# Reading a minibinder interface on a TetR/AcrR regulator

The binder covers a mostly helical surface of a TetR/AcrR family transcriptional regulator from Actinomycetota, where leucines, valines and aromatic side chains lie among charged residues. It is a 94-residue minibinder that meets this surface with three helices and nearby loops.

Target sequence: MLAAAEQIIAERGMPALTLKDVQIAANQSNKSAATYHFGSREGLIEALVEVRMTPVDTRRRELLDEIERRGEPPTVRGAVEALVRPLAAETLGRPGSRYARFLVQGLFDPALADMIRKHLKAESYRHVHRLLVDLCPAPGHIAEWRADNIVMLGITSLAAREGTARTAADTAAIVADLVDTCVAMIEAPTSVPPGSASDPTECTETRGVSL

Starting binder: GDDDDFDDFDEDEEFDRKSLVELLRAVDEAMGEDEDEEEEGPEDLALLIIASFAQASGGDLTPEEVKDLLEIFVDIGFLTEEQADKVLELYLSR

Backbone model:
């Protein structure tokens, strides 16, 4: 498919491209399966998210592997950097990016949130999220809330600054301060009494479901 | 190397998902090089995707449906608004 599309575009001309697209579809014997998956609006959004997030997940895995290679206990800052810096590089570090602003829409649109959440099942994201929860001094599901809050802060902070031209140094300073702020959120004091929130983790009830 | 996802021999089942992802990656790469080459690379690829959606839906998309799909491309940063407007014009004029 991709090689055929590149050849058509090299020949130039949308009428020829359209004809080649019809010819490719006619030559594929499994049209009904391809039509079902490819023709889905959700399938398109999920594919677009995958393209944007693959380099994020790759870089995140590299950072996590580096942490493990050092042989030292992981730190809150190391985990926050592995969460934040790869996304920052693909948004503030990428000219013309609108992806952080797109992710913000997923915070408030349930259908979009579901499609983005499927991607959050990526191994590297789950690994760093687990690290943040385990390193957080707060009990059980409060630690889960804080890990989730860091994701929301990261997305909204990046989105608020996306679309403005900056020097690389200014971008680096913004990202460094976002990391500092996320570290502070993980390490914050806890005012919630331990008995009021930590017991439900044994039941695994609706703590993740309601949100 | 053999880490290529696209050289599959079972092109009947998961082929369209991998093909869509690779095509979208080509749009993304063309965005980075278009000004240097003055090519319509990302617009052409996006039009291919939109036309394929129309065929999968049993015919032409309405102008509003095309705009809705193109808005996703713009929102994620795969196209600029100017490029999306060009793709819409090309689709409607075909």
């Amino acid at each position: 498919m991709l090689a055929a599309a590149e050849q058509i575009i090299a020949e130039r001309g949308m009428p020829a491209l359209t004809l080649k697209d019809v010819q490719i579809a006619a030559n594929q014997s499994n049209k009904s399966a391809a039509t079902y998956h490819f023709g889905s609006r959700e399938g398109l959004i999920e594919a677009l998210v995958e393209v944007r997030m693959t380099p994020v997940d790759t870089r995140r895995r590299e950072l996590l592997d580096e942490i493990e290679r050092r042989g030292e206990p992981p730190t809150v800052r190391g985990a926050v950097e592995a969460l934040v810096r790869p996304l920052a590089a693909e948004t503030l570090g990428r000219p013309g990016s609108r992806y952080a602003r797109f992710l913000v829409q997923g915070l408030f649109d349930p259908a979009l949130a579901d499609m983005i959440r499927k991607h959050l099942k990526a191994e590297s994201y789950r690994h760093v999220h687990r690290l943040l929860v385990d390193l957080c001094p707060a009990p059980g599901h409060i630690a889960e809330w804080r890990a989730d809050n860091i994701v929301m802060l990261g997305i909204t902070s990046l989105a608020a600054r996306e679309g403005t031209a900056r020097t690389a140094a200014d971008t680096a300073a913004i990202v460094a301060d976002l990391v500092d702020t996320c570290v502070a959120m993980i390490e914050a004091p806890t005012s919630v009494p331990p008995g009021s929130a930590s017991d439900p983790t044994e039941c695994t009830e609706t703590r993740g479901v309601s949100l | 190397g053999d880490d290529d996802d696209f050289d599959d021999f079972d092109e009947d089942e998961e082929f369209d998902r991998k093909s869509l992802v690779e095509l979208l990656r080509a749009v993304d790469e063309a965005m980075g090089e278009d000004e240097d080459e003055e090519e319509e690379g990302p617009e052409d690829l996006a039009l291919l995707i939109i036309a394929s959606f129309a065929q999968a839906s049993g015919g032409d998309l309405t102008p509003e449906e095309v705009k809705d799909l193109l808005e996703i491309f713009v929102d994620i940063g795969f196209l600029t608004e100017e490029q999306a407007d060009k793709v819409l014009e090309l689709y409607l004029s075909r």

All structures here are modeled, so every effect on binding is a prediction, not a measurement. Mutations are always in the binder. Each variant is compared with the reference, the best design so far, and is carried forward only if it improves on it.

## 1. D75→Y and I76→F

In helix 3, D75 grazes target R98, Y99, F102 and Q105, while I76 packs against target L48, R52, Y99 and F102. What do two aromatic rings do here?

Result: The variant is a better predicted binder and becomes the reference. Y75 rests on target R98. F76 packs against target L48, V49, Y99 and F102, keeping the backbone hydrogen bond to R52. The binder shifts, leaving target F38. Rings plausibly suit this nonpolar, partly aromatic patch, though neither mutation can take sole credit.

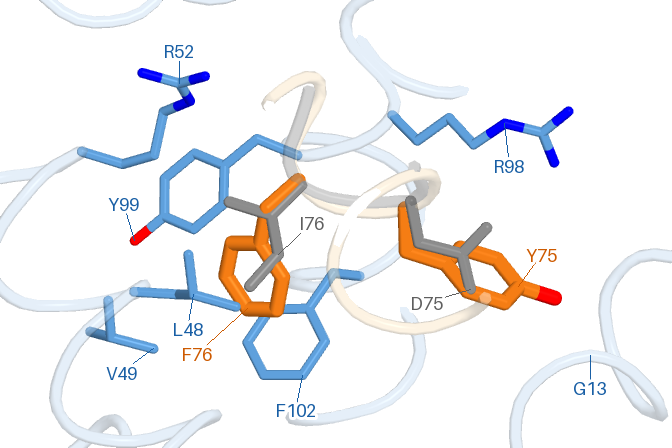
I76→F and D75→Y near target L48, V49, R98, Y99 and F102, with old side chains gray, new ones orange and target residues blue. The close-ups each come from a single predicted structure, whose polar contacts are dashed; the text goes by what most predictions agree on, which may be fewer bonds.

## 2. D28→N and S57→K

D28 in helix 1 forms salt bridges with target R52 and R94. S57 in helix 2 only brushes target S32, Y36 and S40. How does a more positive binder fare?

Result: It is a poorer predicted binder. N28 touches target V51 and hydrogen-bonds to R94, but cannot form salt bridges, a likely cost. K57 finds no steady partner. The binder also moves, and its E81 loses a salt bridge to target R98.

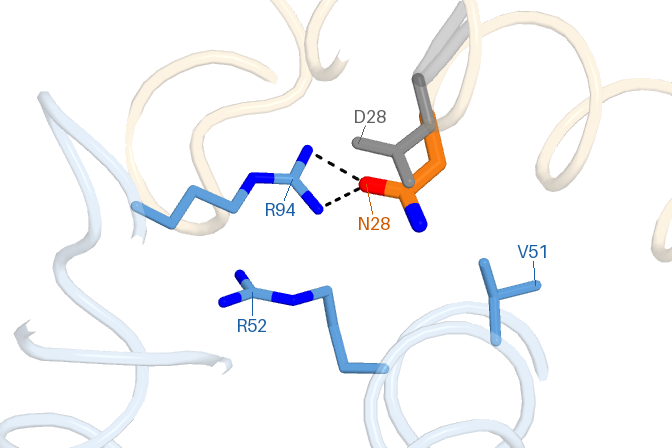
D28→N beside target V51, R52 and R94.

## 3. S57→E and F78→Y

S57 sits lightly against the target, while loop residue F78 packs on target L48, V51 and R52. What follows from adding a carboxylate and a hydroxyl?

Result: This is a far poorer predicted binder, with no reliable placement on the target. The tyrosine hydroxyl may sit badly against nonpolar L48 and V51, but the glutamate could also be responsible.

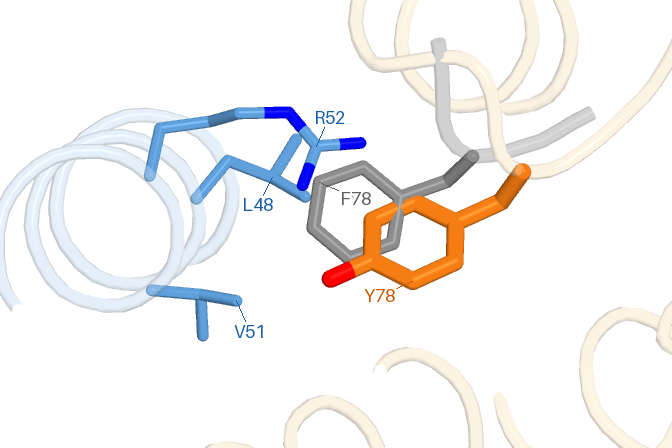
F78→Y overlaid on the reference pose, near target L48, V51 and R52.

## 4. F73→E and G77→S

F73 in helix 3 lies against target L44, and loop residue G77 barely reaches target R52 and G96. What happens when both become polar?

Result: The pair makes a much poorer predicted binder, whose position is uncertain. Putting a charge against target L44 is the likelier cause, since burying a carboxylate strips away its water. The serine's share is unknown.

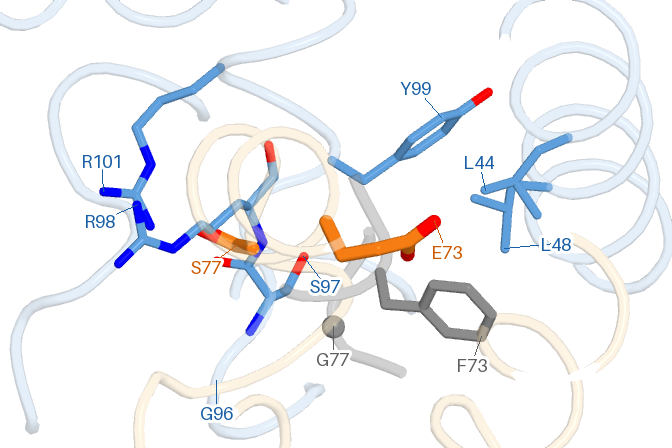
F73→E and G77→S overlaid on the reference pose, near target L44, L48, G96 and R98.

## 5. F53→M and F78→M

F53 in helix 2 packs against target S40 and L44, and F78 against target L48, V51 and R52. How do flexible methionines compare with these rings?

Result: They give a better predicted binder, the new reference. The pose shifts, with M53 keeping only target S40 and M78 only L48. Binder L69 leaves target L44, and the salt bridge from binder E81 to target R98 goes. These losses do not explain the gain; perhaps methionine lets the helices settle more comfortably.

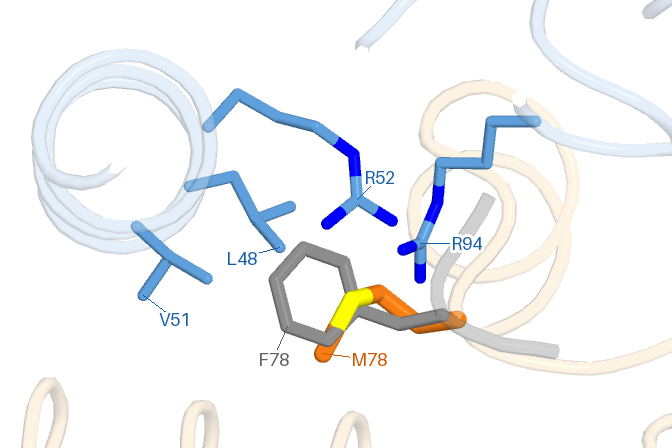
F78→M near target L48, V51, R52 and R94.

## 6. A54→G and I72→L

A54 in helix 2 has no steady target contact. I72 in helix 3 packs against target R41, L44 and I45. Do these small changes matter?

Result: The variant is a comparable predicted binder, so the reference stays. G54 remains out of contact, and L72 touches the same three residues, suggesting that either branched side chain fits. Extra packing elsewhere, on target L44 and V51, brings no clear benefit.

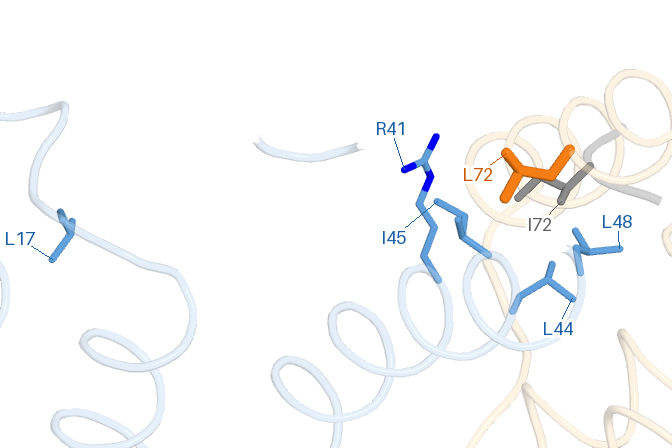
I72→L among target R41, L44, I45 and L48.

## 7. D8→E and S57→K

Loop residue D8 makes no lasting contact, and S57 now skims only target Y36. What do longer side chains bring?

Result: Predicted binding is essentially unchanged. E8 stays free, and K57 merely grazes target Y36 and H37. Lysine seems tolerated at this edge, which points toward D28→N as the problem in variant 2.

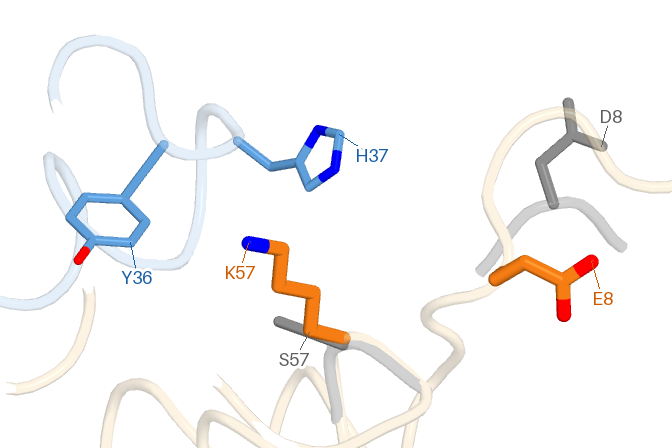
S57→K and D8→E, with the old binder overlaid on the new pose and target Y36 and H37 drawn.

## 8. L24→M and A56→I

L24 in helix 1 rests on target L44, A47 and L48, and A56 in helix 2 on target Y36. What comes of reshaping both nonpolar contacts?

Result: A far poorer predicted binder emerges, without a dependable pose. Methionine may fit the central patch less neatly than leucine, or isoleucine may crowd target Y36. The two effects cannot be separated.

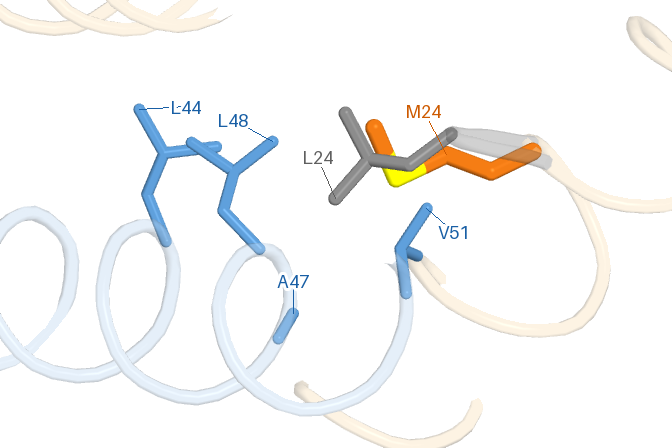
L24→M overlaid on the reference pose, near target L44, A47, L48 and V51.

## 9. L20→M and V21→A

In helix 1, L20 contacts target L44 and A47, and V21 contacts target A47 and E50. How does the helix respond to one longer and one shorter side chain?

Result: The variant is a much poorer predicted binder and cannot be placed with confidence. Target A47 is small, so these branched neighbors probably supply the bulk that fills the space around it. Either replacement could spoil that fit.

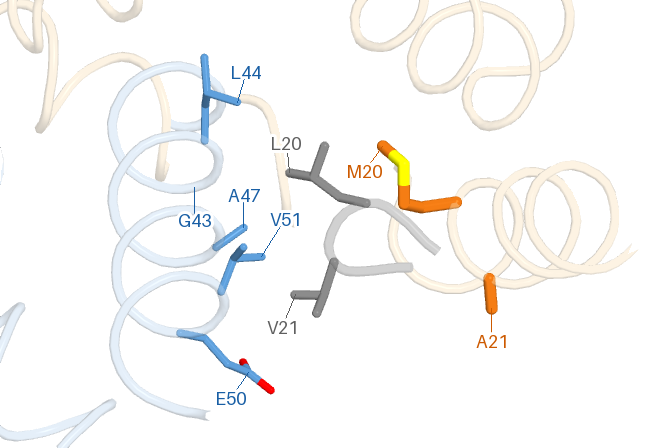
L20→M and V21→A overlaid on the reference pose, near target L44, A47 and E50.

## 10. F15→Y and E71→D

Neither F15, in a loop, nor E71, in helix 3, touches the target steadily. Do conservative changes here have an effect?

Result: This is neither a better nor a poorer predicted binder. Both new residues stay off the target, which probably explains the tie, although the pose shifts and binder M78 reaches target V51.

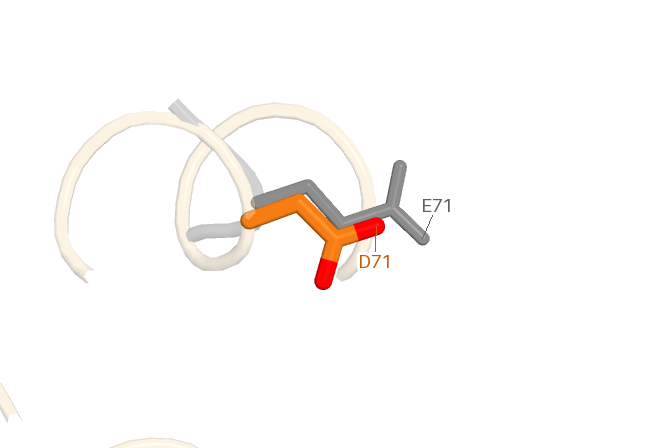
E71→D, with the old binder overlaid on the new pose and no target residue close enough to draw.

## 11. D68→Y and F76→H

D68 in helix 3 lightly touches target R41. F76 packs among target L48, Y99 and F102, its backbone bonded to R52. How do tyrosine and histidine serve here?

Result: They produce a far poorer predicted binder with no trustworthy pose. Polar histidine probably suits the pocket less than isoleucine or phenylalanine does. Removing the negative charge near target R41 may contribute too.

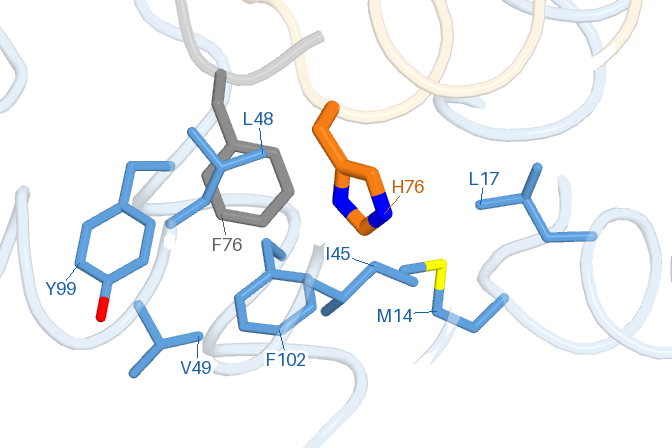
F76→H overlaid on the reference pose, near target L48, V49, Y99 and F102.

## 12. M53→W and Y75→K

M53 touches target S40, and Y75 now leans on target F102. What happens when one position gains a large ring and the other a positive charge?

Result: The variant is a poorer predicted binder. W53 spreads across target F38, G39, S40, R41 and L44, but the binder shifts and its L20 trades target L44 for F38. K75 only skims target R98, F102 and Q105. Tryptophan may displace useful packing, and lysine may be unwelcome beside R98.

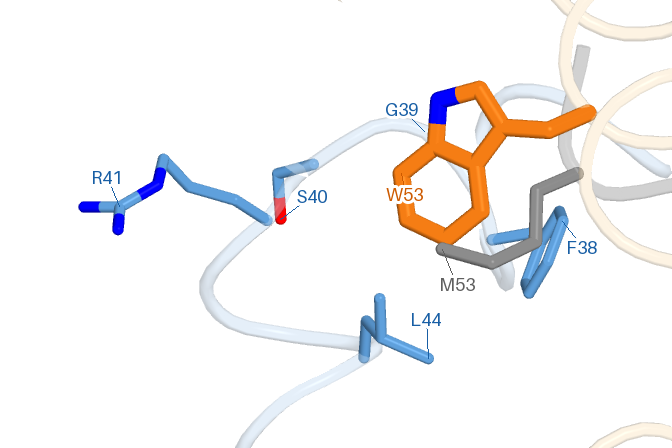
M53→W near target F38, S40, R41 and L44, with the old binder overlaid on the new pose.

## 13. L69→V and Y75→M

L69 in helix 3 contacts target R41, and Y75 contacts target F102. How do smaller nonpolar residues perform?

Result: As a predicted binder, the variant is about level with the reference. V69 just reaches target L44, while M75 keeps the packing on F102. In the shifted pose, binder M53 leaves target S40 and binder M78 gains V51. Position 75 appears to need no ring to cover F102.

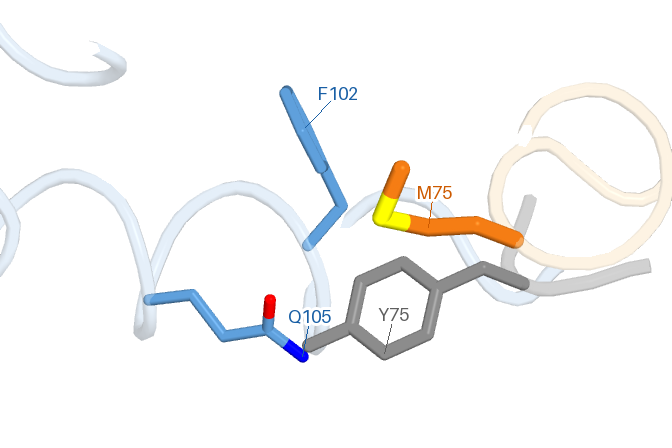
Y75→M near target F102 and Q105, with the old binder overlaid on the new pose.

## 14. E71→H and G77→D

E71 has no steady partner, and G77 makes only glancing contact with target R52 and G96. What follows from moving a negative charge from helix to loop?

Result: The variant is a better predicted binder and takes over as the reference. D77 forms a salt bridge with target R94, packs on G96 and makes backbone hydrogen bonds to R52 and R94. Binder L69 regains target L44. H71 touches nothing steadily, so pairing aspartate with the arginines is the likelier explanation, though it is not tested alone.

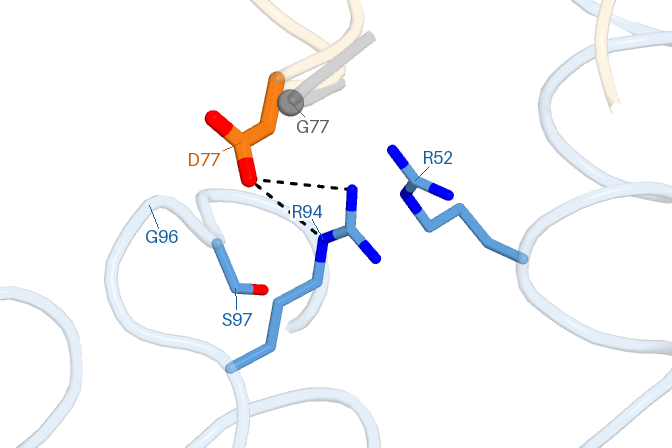
G77→D beside target R52, R94, G96 and S97.

## 15. D28→N and T62→D

D28 pairs with target R52 and R94, while loop residue T62 has no lasting contact. Does it matter where the binder carries this charge?

Result: This variant is a far poorer predicted binder. N28 touches target V51 and hydrogen-bonds to R94, and D62 finds no partner. Binder D77 gains a hydrogen bond to the backbone of target R98 but loses its R94 salt bridge, and binder D68 nears the like-charged target D21. A distant charge apparently cannot replace a paired one.

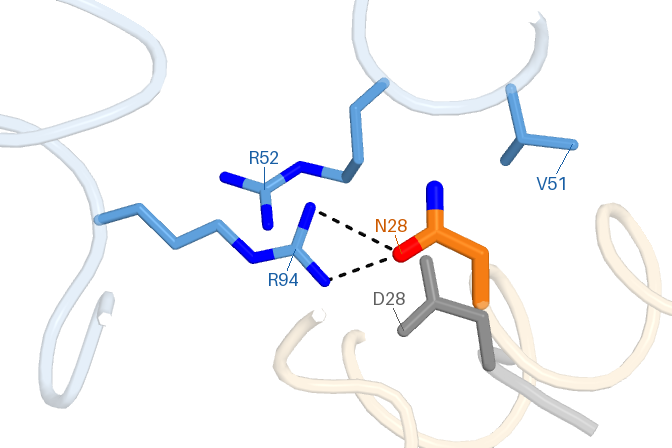
D28→N next to target V51, R52 and R94.

## 16. D28→N and S57→K

D28 bridges target R52 and R94, and S57 now packs on target Y36. How does this pair of mutations behave with D77 present?

Result: The outcome is a much poorer predicted binder. N28 again exchanges the salt bridges for a hydrogen bond to target R94 and contact with V51, while K57 loses Y36. The binder moves, and its D77 slides from target G96 to S97. The second aspartate does not seem to cover for the first.

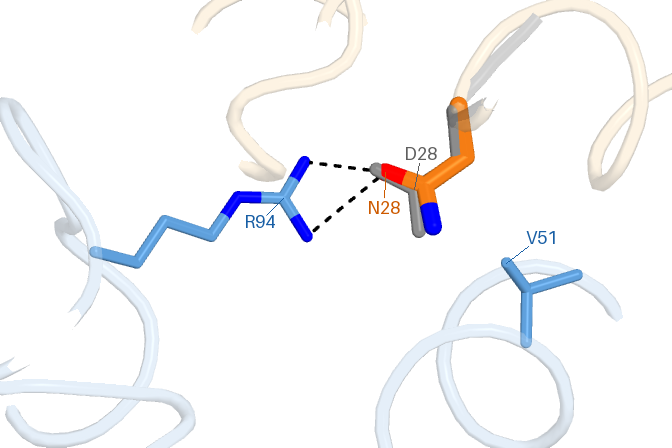
D28→N near target V51 and R94, with the old binder overlaid on the new pose.

## 17. D28→N and I72→L

D28 engages both target arginines, R52 and R94, and I72 lies on target R41, L44 and I45. What is the combined effect of an amide and a leucine?

Result: Together they make a poorer predicted binder. L72 preserves its packing, and N28 contacts target V51 and R94 as before. Binder D77 switches its salt bridge from target R94 to R52, perhaps softening the loss. Since I72→L is tolerated in variant 6, D28→N is the probable cause.

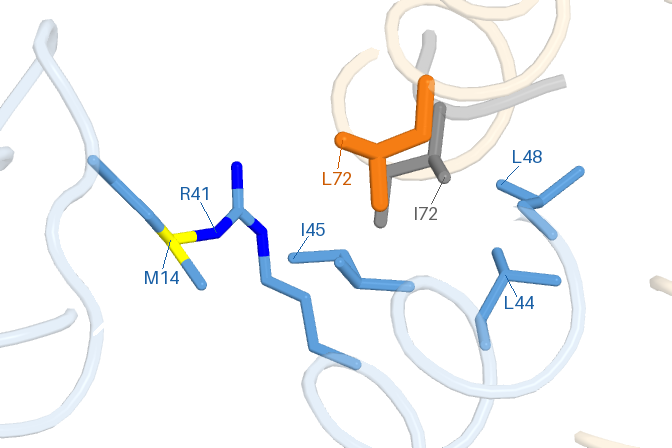
I72→L near target M14, R41, L44, I45 and L48.

## 18. D28→N and D77→G

D28 forms salt bridges with target R52 and R94. D77 also pairs with R94, packs on target G96 and makes backbone hydrogen bonds to both arginines. What happens with both positions uncharged?

Result: The variant is a far poorer predicted binder. N28 touches target V51 and hydrogen-bonds to R94, while G77 keeps only a backbone hydrogen bond to R94. Neither can offset the arginines' charge, which likely accounts for the drop.

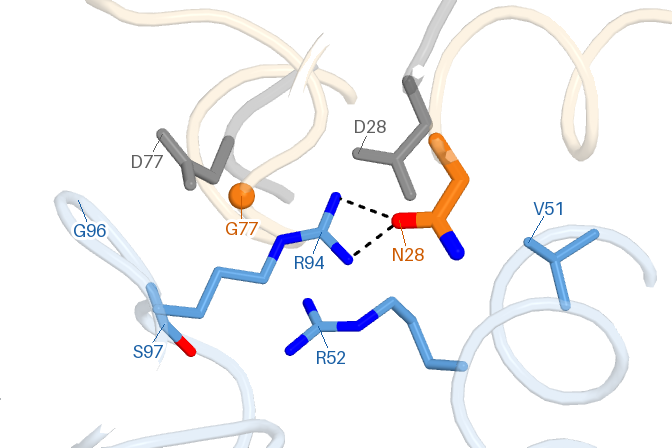
D77→G and D28→N near target V51, R52, R94 and G96.

## The final design and what this target wants

The best design is variant 14, a far better predicted binder than the start, with a confidently modeled interface. It carries F53→M, E71→H, D75→Y, I76→F, G77→D and F78→M.

Final binder: GDDDDFDDFDEDEEFDRKSLVELLRAVDEAMGEDEDEEEEGPEDLALLIIASMAQASGGDLTPEEVKDLLHIFVYFDMLTEEQADKVLELYLSR

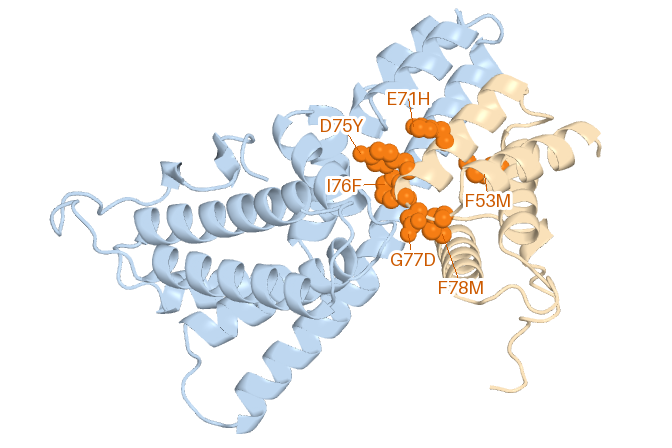
The whole final complex, with the target pale blue, the binder pale orange and side chains that differ from the start as orange spheres.

Because mutations come in pairs, preferences at single positions are inferences. The predictions favor a close-fitting nonpolar center over target L44, I45, A47 and L48, built from binder L20, V21, L24, F73, M78 and isoleucine or leucine at 72. They favor phenylalanine at binder position 76, against target V49, Y99 and F102, with tyrosine or methionine at 75 and methionine at 53.

At the rim, they favor aspartates at binder positions 28 and 77, facing target R52 and R94. D28 has the strongest support, since every variant that neutralizes it is a poorer predicted binder. In the final model, binder R17, R25 and D68 add salt bridges to target E46, E50 and R41, respectively.

The predictions argue against polar groups in the nonpolar center, reshaping the packed face of helix 1, and removing the charges paired with the arginines. They also discourage adding bulk just to touch more of the target, since fit and charge pairing appear to matter more.